The target was the bacterial Immunity protein 26, or possibly one domain of it: MELRTNLQYLKKSNKAPRPGDVFVLRPPTDRYLFGRVIGVDLQFPKAPMSGAMLVYIYSVEREDKQPPLDELTPDRLLVPPIYTNKKGWTVGIFETVLHRELERADELERYCFWDGLRKKYVNEEREVLPQRFEPCGTWGLVSYRMLDDMVSDALGIERAPEHPNDNRND

The starting design was a minibinder of 68 residues: MITIEFVDLKAPIIQIEYDGSLEKIKKIIKKNFKKDVAFFGRNVQVQLDSEQQVKDLIKILKKKFKIN

Modelled complex:
């Protein structure tokens, strides 16, 4: 299958991700990034839509798929927390490599998301915050293509081309 | 190509990914429902007033675009 992402194909799976799963991503840099599933099957208003997953993508890099578990901490996020679906696994750009039950230290104590509908910052229950704080994500479902763009930006590489017929003038 | 990324009929909210101009989607929504939208990445998100309006928007998008 030809993917339209900078993240490279690893392995397809239809297995439902679980909280505590550790997965790998492979940008076009010969190194691996790691992510962690924090929540699954979240229900509105604890997510921008019911059924969403919450994941972290860490700034930590390795030359193999062995996650350095002690370094995968919420203060080392490459991008802000992401609400997504399982399509990254089903198209094969995320590959689960181990499972470890979440501990309190694995999770952020508080969340900040930009809610473009309300033009306010909100927490993980869509409650309005008095002010923005970091890391600040987006209150919306991030597709694997948008996640690929976010990772590409964070790594300083050019985003993957959009649609094959994409006309950038409109 | 347009993709309906998710629908939550209880909110009600719909999120649409579009590879073309997001302003085109915004104009359709504004014209038919008089609602502002949020843009992020390749996505448009809108909160409508009813489940029926979400269904109506989906029908309009299916008529105007090839939906995935």
């Amino acid at each position: 299958m030809e993917l339209r992402t900078n993240l490279q194909y690893l392995k397809k799976s239809n297995k439902a991700p679980r909280p505590g799963d550790v997965f790998v991503l492979r940008p076009p840099t010969d190194r691996y990034l790691f992510g962690r599933v924090i929540g699954v099957d979240l229900q509105f208003p604890k997510a921008p839509m019911s059924g969403a997953m919450l994941v972290y993508i860490y700034s930590v890099e390795r030359e193999d798929k062995q996650p350095p578990l002690d370094e995968l901490t919420p203060d080392r996020l490459l991008v802000p927390p992401i609400y997504t679906n399982k399509k990254g696994w089903t198209v094969g750009i995320f590959e689960t490599v181990l499972h470890r039950e979440l501990e309190r230290a694995d999770e952020l104590e508080r969340y900040c998301f930009w809610d473009g509908l309300r033009k306010k910052y909100v927490n993980e229950e869509r409650e309005v915050l008095p002010q923005r704080f970091e890391p600040c994500g987006t209150w919306g479902l991030v597709s694997y293509r948008m996640l690929d763009d976010m990772v590409s930006d964070a790594l300083g590489i050019e985003r993957a081309p959009e649609h094959p017929n994409d006309n950038r003038n409109d | 190509m347009i993709t309906i990324e998710f629908v939550d009929l209880k909110a009600p909210i719909i999120q649409i990914e579009y590879d073309g101009s997001l302003e085109k989607i915004k104009k359709i929504i504004k014209k038919n429902f008089k609602k502002d939208v949020a843009f992020f990445g390749r996505n448009v998100q809108v909160q409508l007033d009813s489940e029926q309006q979400v269904k109506d928007l989906i029908k309009i998008l299916k008529k105007k675009f090839k939906i995935n």

The site on the target was made mostly of loops, including F44, P48 to S50, G116, L117, R126, T138 to L141 and S143, beside a helix carrying R145, M146 and D149. It offered a mixture of nonpolar side chains, backbone groups and charges. All structures here were computed, and every effect on binding is a prediction drawn from them, with nothing measured.

The starting design, which could not be placed reliably on the target, served as the first working design. The first candidate, I13T + Q47E, left predicted binding about where it was. It put a small polar side chain on the binder's second strand and a negative charge on its fourth. The binder still had no dependable placement, so there were no contacts to compare.

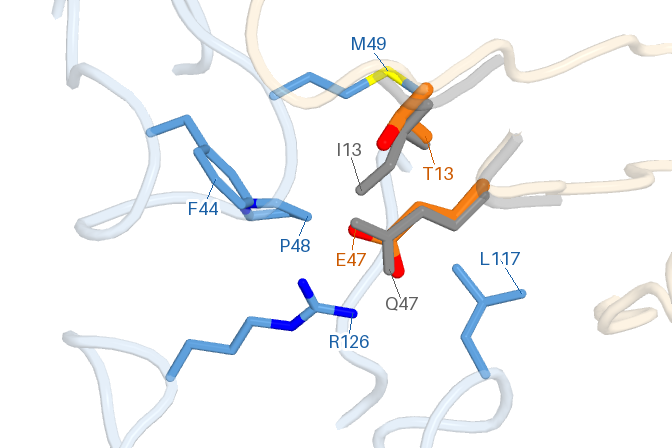
I13T + Q47E with target F44, P48, M49, L117 and R126, showing old side chains in gray, new ones in orange and target residues in blue. Each close-up shows one of several predicted models, with close polar atoms joined by dashes; the discussion ignores those that don't recur across predictions.

E23N + Q47E brought a predicted gain. The binder now settled on the target, and its E47 formed a salt bridge with target R126, a pairing that uncharged glutamine cannot make. N23, in the binder's first helix, had no lasting contact with the target. The salt bridge is an appealing explanation, but Q47E had not helped alongside I13T, so neither mutation can take the credit alone. Both were carried into the new working design.

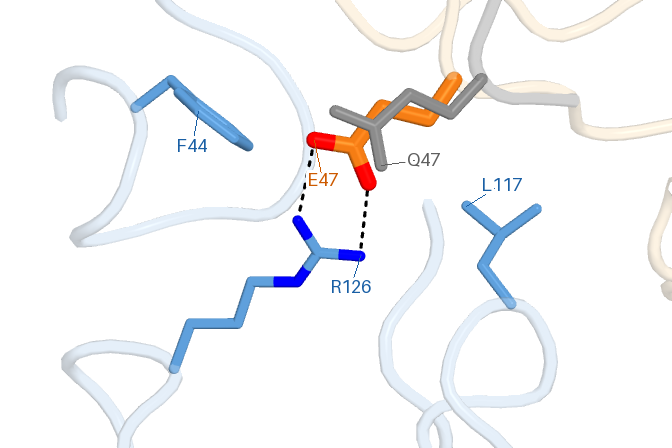
Q47E with target F44, L117 and R126.

A predicted loss followed from E17D. Binder E17, on the second strand, had only grazed target R145, yet with aspartate there the binding pose became uncertain. The two side chains carry the same charge and differ by a single methylene, which suggests that reach mattered here. E17 stayed.

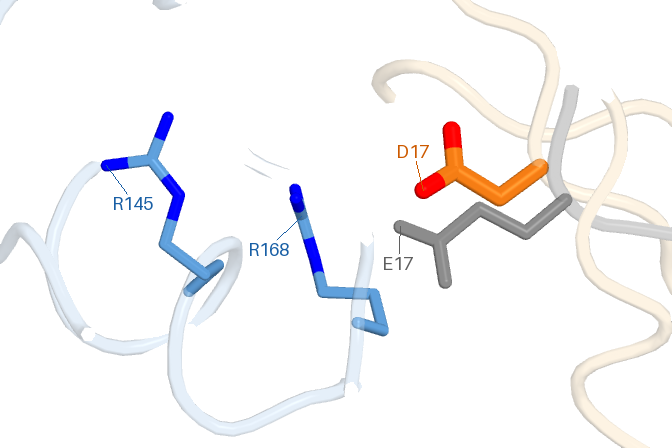
E17D with target R145 and R168.

A11Q + E17D + Q45Y produced a large predicted loss, and the binder could no longer be placed with confidence. Its loop residue A11 had made no consistent contact. Its Q45, on the fourth strand, had rested against target L117 and hydrogen bonded to the backbone of W139, a bond that tyrosine's bulky ring would be poorly shaped to reproduce. Since this loss exceeded that of E17D alone, at least one of the other mutations probably added to it. None was kept.

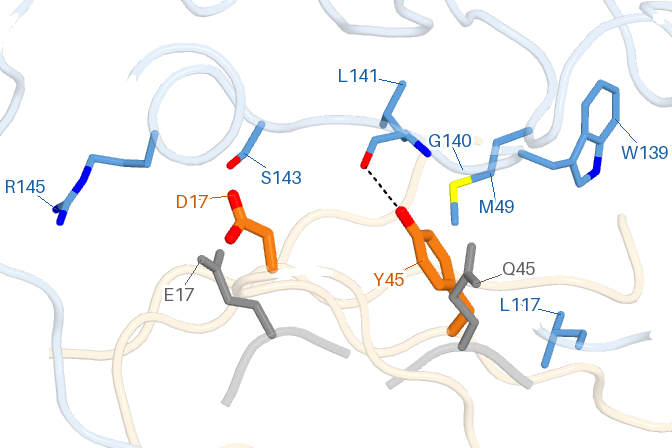
Q45Y and E17D with target L117, W139, L141, S143 and R145 among the residues drawn.

With Q15N, the outcome was a predicted loss. On the binder's second strand, Q15 had both lain against target L141 and hydrogen bonded to its backbone, whereas the shorter asparagine only brushed that residue. Elsewhere, binder F6 picked up contact with target N85 and binder D8 with S50, while binder F40 lost V142. The amide group was apparently useful only on a side chain long enough to deliver it, and the working design retained glutamine.

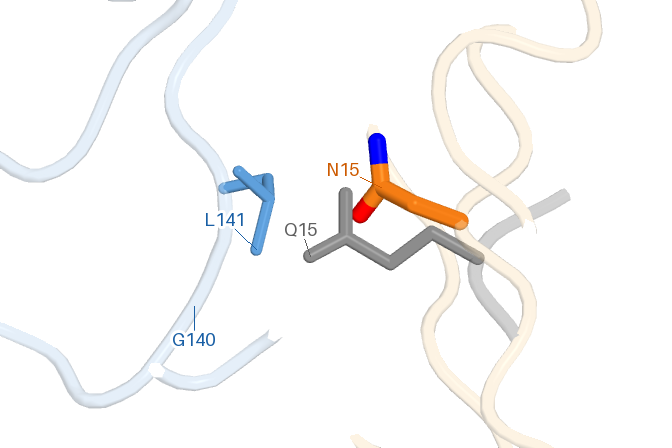
Q15N with target G140 and L141.

V46Y led to a large predicted loss. Binder V46, on the fourth strand, had made only glancing contact with target L117, and the tyrosine variant had no reliable pose. So light a contact does not explain the result. Valine suits strands well, and a much larger ring may have disturbed the binder's own packing or crowded the interface. The mutation was dropped.

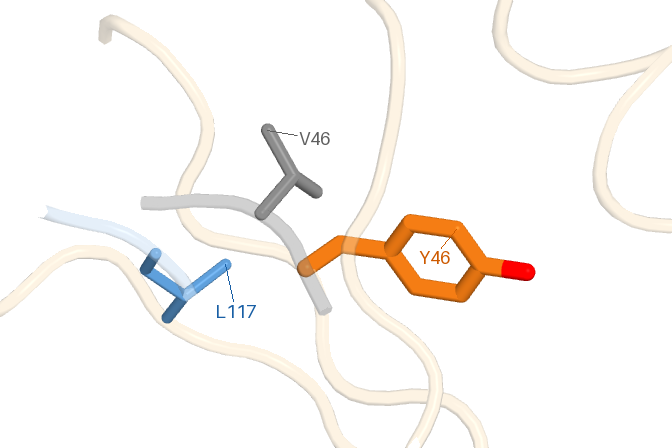
V46Y with target L117.

For F6Y + Q15N, the predicted loss was large, and no trustworthy pose remained. Binder F6, on the first strand, had lacked a regular partner on the target, while Q15 had supplied the hydrogen bond and packing at target L141. Q15N alone had cost less, so the added hydroxyl at position 6 seemed to make matters worse in this combination, for reasons the contacts did not reveal. The working design was unchanged.

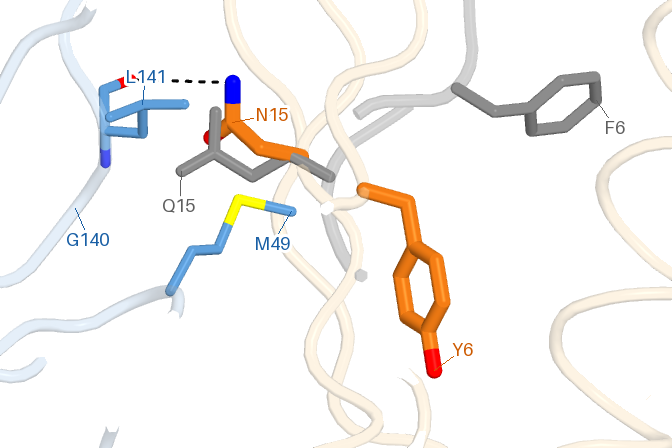
Q15N and F6Y with target M49, G140 and L141.

F40P came out as a predicted loss. From the binder's third strand, F40 had spread across target T138, G140, L141, V142 and M146, and with proline the placement became unreliable. Proline removes the broad aromatic surface and also lacks the backbone NH that strands use to pair with one another. Either effect could have been responsible, and phenylalanine was retained.

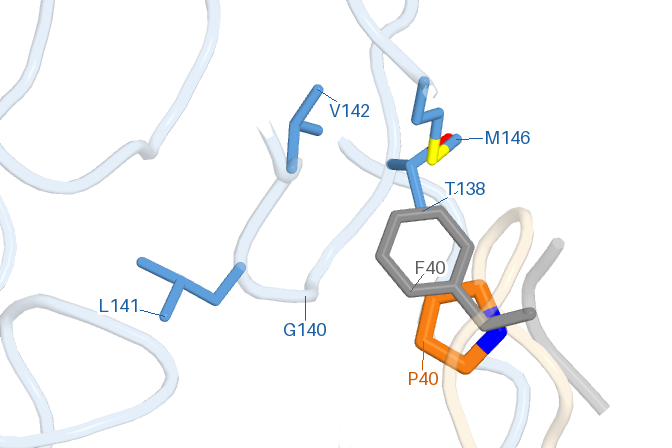
F40P with target T138, G140, L141, V142 and M146.

Y18W + D19S made no appreciable difference to predicted binding. Neither tyrosine nor tryptophan at binder position 18, on the second strand, engaged the target consistently. In the following loop, serine gave up the faint contact between binder D19 and target D166. These positions seemed to contribute little at this stage, and the pair was not adopted.

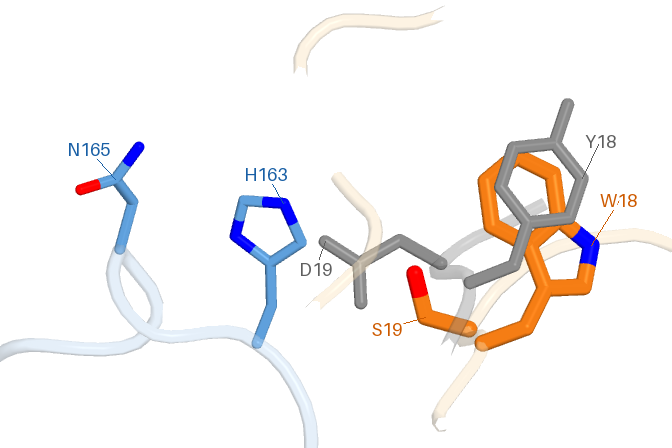
D19S and Y18W with target H163 and N165.

F6Y + L9K + A11Q gave a predicted gain. None of the original residues had kept steady contact with the target. Now the binder's Q11 lay against target F44 and its Y6 lightly touched M49, while K9, in the same loop as Q11, remained unengaged. Glutamine can reach an aromatic ring that alanine falls short of, and lysine may suit an exposed loop better than leucine, but no mutation was isolated. F6Y and A11Q had each appeared in a large predicted loss, which shows how little a combination says about any one member. This candidate became the working design.

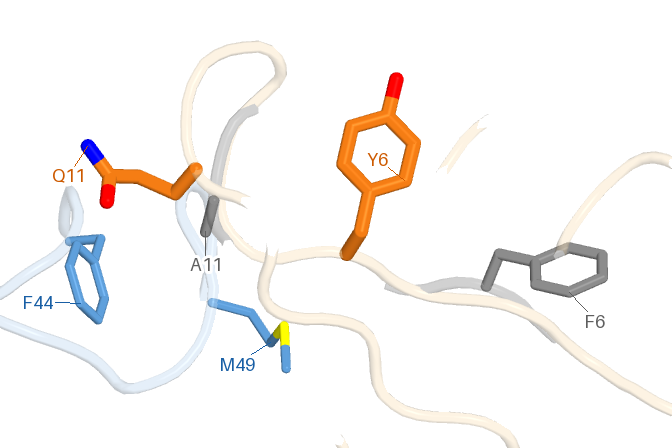
A11Q and F6Y with target F44 and M49, the old binder laid onto the new pose.

I13T, this time alone, resulted in a predicted loss. Binder I13 had been nestled against target F44, but threonine lost that contact and merely skimmed L117. Both side chains are branched near the backbone, so the likely difference was the larger nonpolar surface that isoleucine offered the ring. When first tried, this mutation had entered a design with no settled interface to lose. Isoleucine stayed.

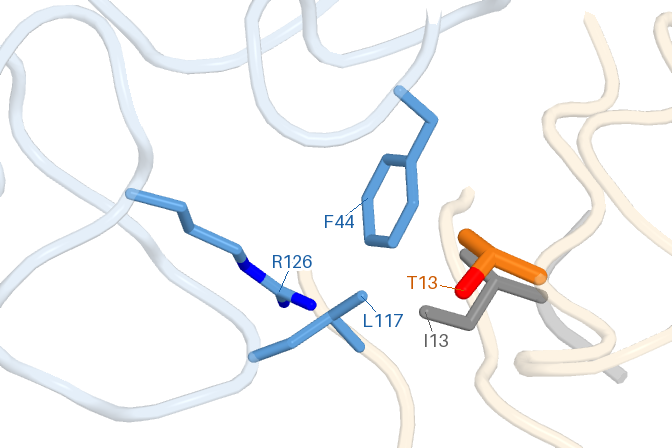
I13T with target F44, L117 and R126.

K10N yielded a predicted gain, although neither lysine nor asparagine at this binder loop position held any contact with the target. The new interaction appeared nearby, where binder D8 came to rest against target F44. Asparagine readily adopts the backbone angles found in turns, so it may have helped the loop present its other residues. K10N joined the working design.

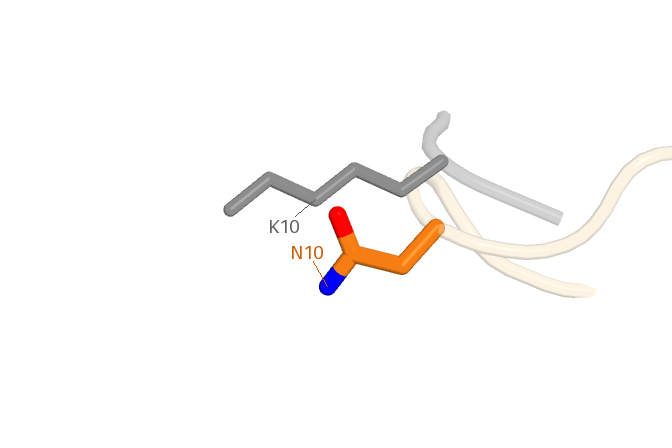
K10N, with no target residue close enough to be drawn.

Predicted binding was essentially unchanged by E5D. On the binder's first strand, glutamate and aspartate both sat against target M49. Unlike position 17, this one tolerated a shorter acid, perhaps because simple packing did not require the charged tip to reach a particular partner. The working design kept E5.

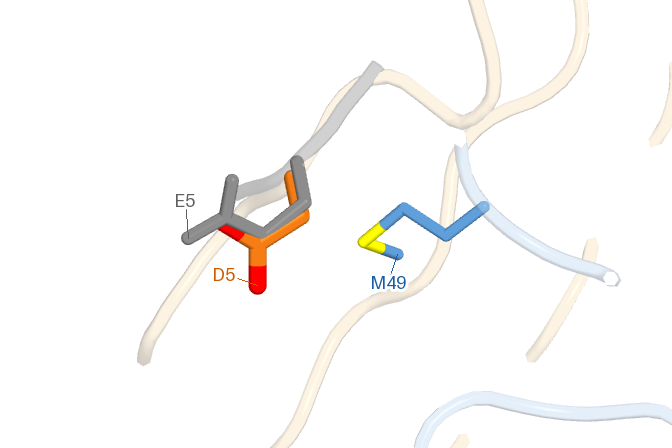
E5D with target M49.

D8E registered a predicted loss. In the binder loop, D8 had contacted target F44 and hydrogen bonded to S50. Glutamate did neither, and the pose moved. Binder V7 lost its backbone hydrogen bond with S50 and gained contact with M49, binder E5 traded M49 for L141, and binder Q15 lost M49. A salt bridge between binder E47 and target R126, absent from the working design by this point, reappeared without making up the difference. The short aspartate seemed to fit a geometry that the longer acid upset, and it was retained.

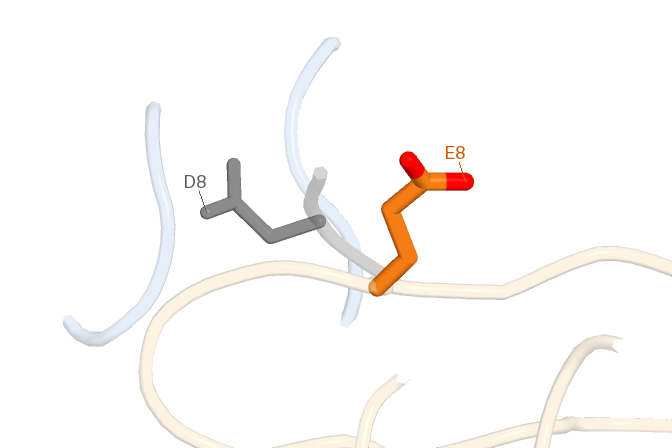
D8E, with the old binder laid onto the new pose and no target residue close enough to be drawn.

The result of E47M was a predicted loss. Glutamate and methionine alike made only marginal contact with target L117, though binder F40 lost its contact with L141. The working design had no salt bridge here to break, so the local contacts did not account for the outcome. A longer-range attraction to target R126 is one possible reason that the acid did better, and E47 stayed.

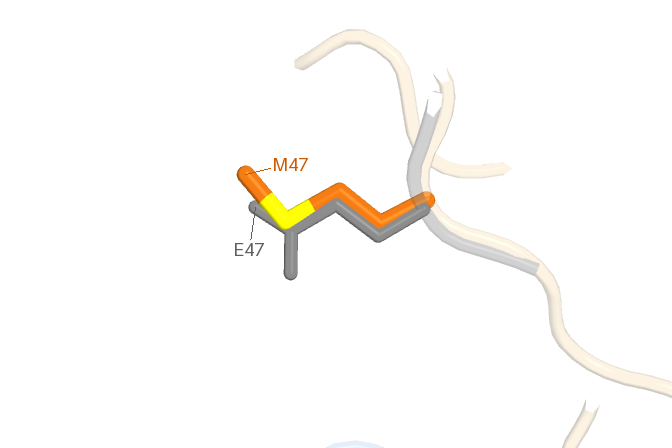
E47M, with no target residue close enough to be drawn.

V7S + Q45Y caused a large predicted loss and left the binder without a credible pose. Its V7 had leaned on target F44 while making the backbone hydrogen bond with S50, and its Q45 had engaged L117 and the W139 backbone. Serine could in principle keep a backbone bond, but offers little nonpolar surface to a ring. With both parts of the interface altered together, the blame could not be divided, and both mutations were discarded.

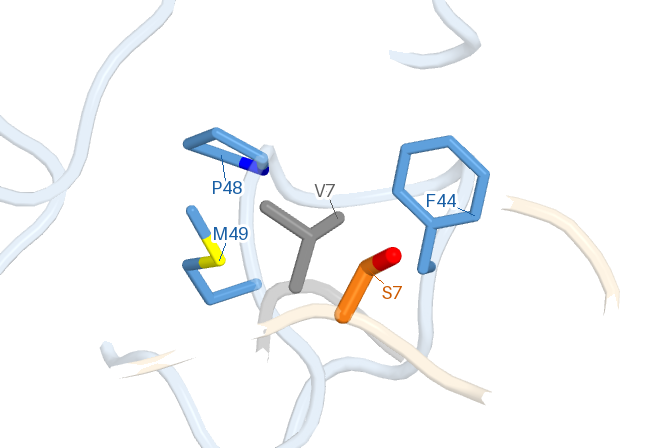
V7S with target F44, P48 and M49.

E5D + Q45Y showed a large predicted loss. Binder D5 still met target M49 and binder Y45 still lay against L117, but the hydrogen bond to the W139 backbone was gone. Because E5D alone had been neutral in the same working design, Q45Y was the probable cause. Every candidate containing it had suffered a large predicted loss, consistent with a need for glutamine's slim shape and well-placed amide. This pair was also set aside.

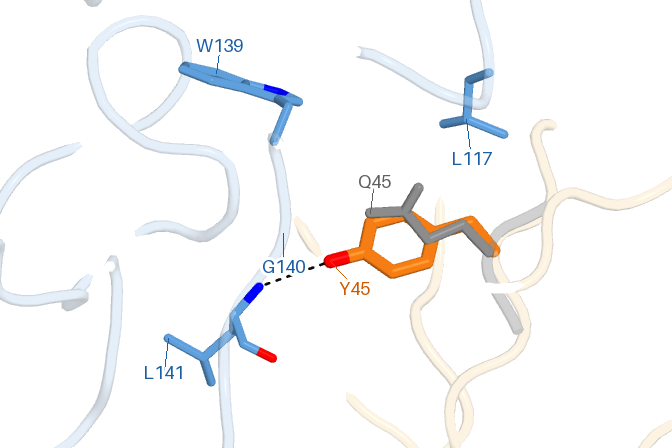
Q45Y with target L117, W139, G140 and L141.

The best design overall was the one reached with K10N, carrying F6Y + L9K + K10N + A11Q + E23N + Q47E. It had a confidently modeled interface and a large predicted gain over the start: MITIEYVDKNQPIIQIEYDGSLNKIKKIIKKNFKKDVAFFGRNVQVELDSEQQVKDLIKILKKKFKIN

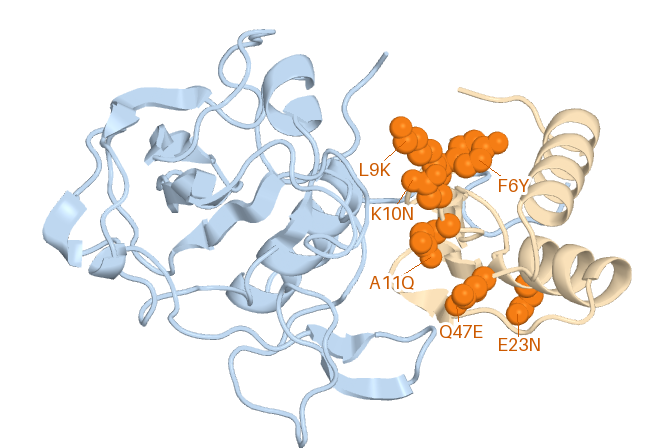
The whole final complex, with the target in pale blue, the binder in pale orange and the side chains that differ from the start as orange spheres.

For this target, the predictions favor a binder that combines nonpolar packing with precisely placed hydrogen bonds. Along the target's T138 to L141 loop, they favor glutamines at binder positions 15 and 45, bonding to the backbones of L141 and W139, and an aromatic F40 covering that loop and M146. Around target F44 and S50, the favored loop had a nonpolar V7, a short acidic D8 and Q11, supported by asparagine at position 10. Isoleucine was preferred to threonine at position 13, while either acid served at position 5 against target M49.

At the polar edge of the final model, binder E17 hydrogen bonded to target S143, D19 formed a salt bridge with R145, and R42 formed one with D149 despite lying near the like-charged R145. Binder A38 fitted against target G116 and L117. Positions 38 and 42 were never varied, so their preferences remain open. The predictions favor keeping glutamate over methionine at binder position 47, and they argue against shortening Q15 or E17, lengthening D8, placing proline at position 40, or putting tyrosine at position 45 or 46.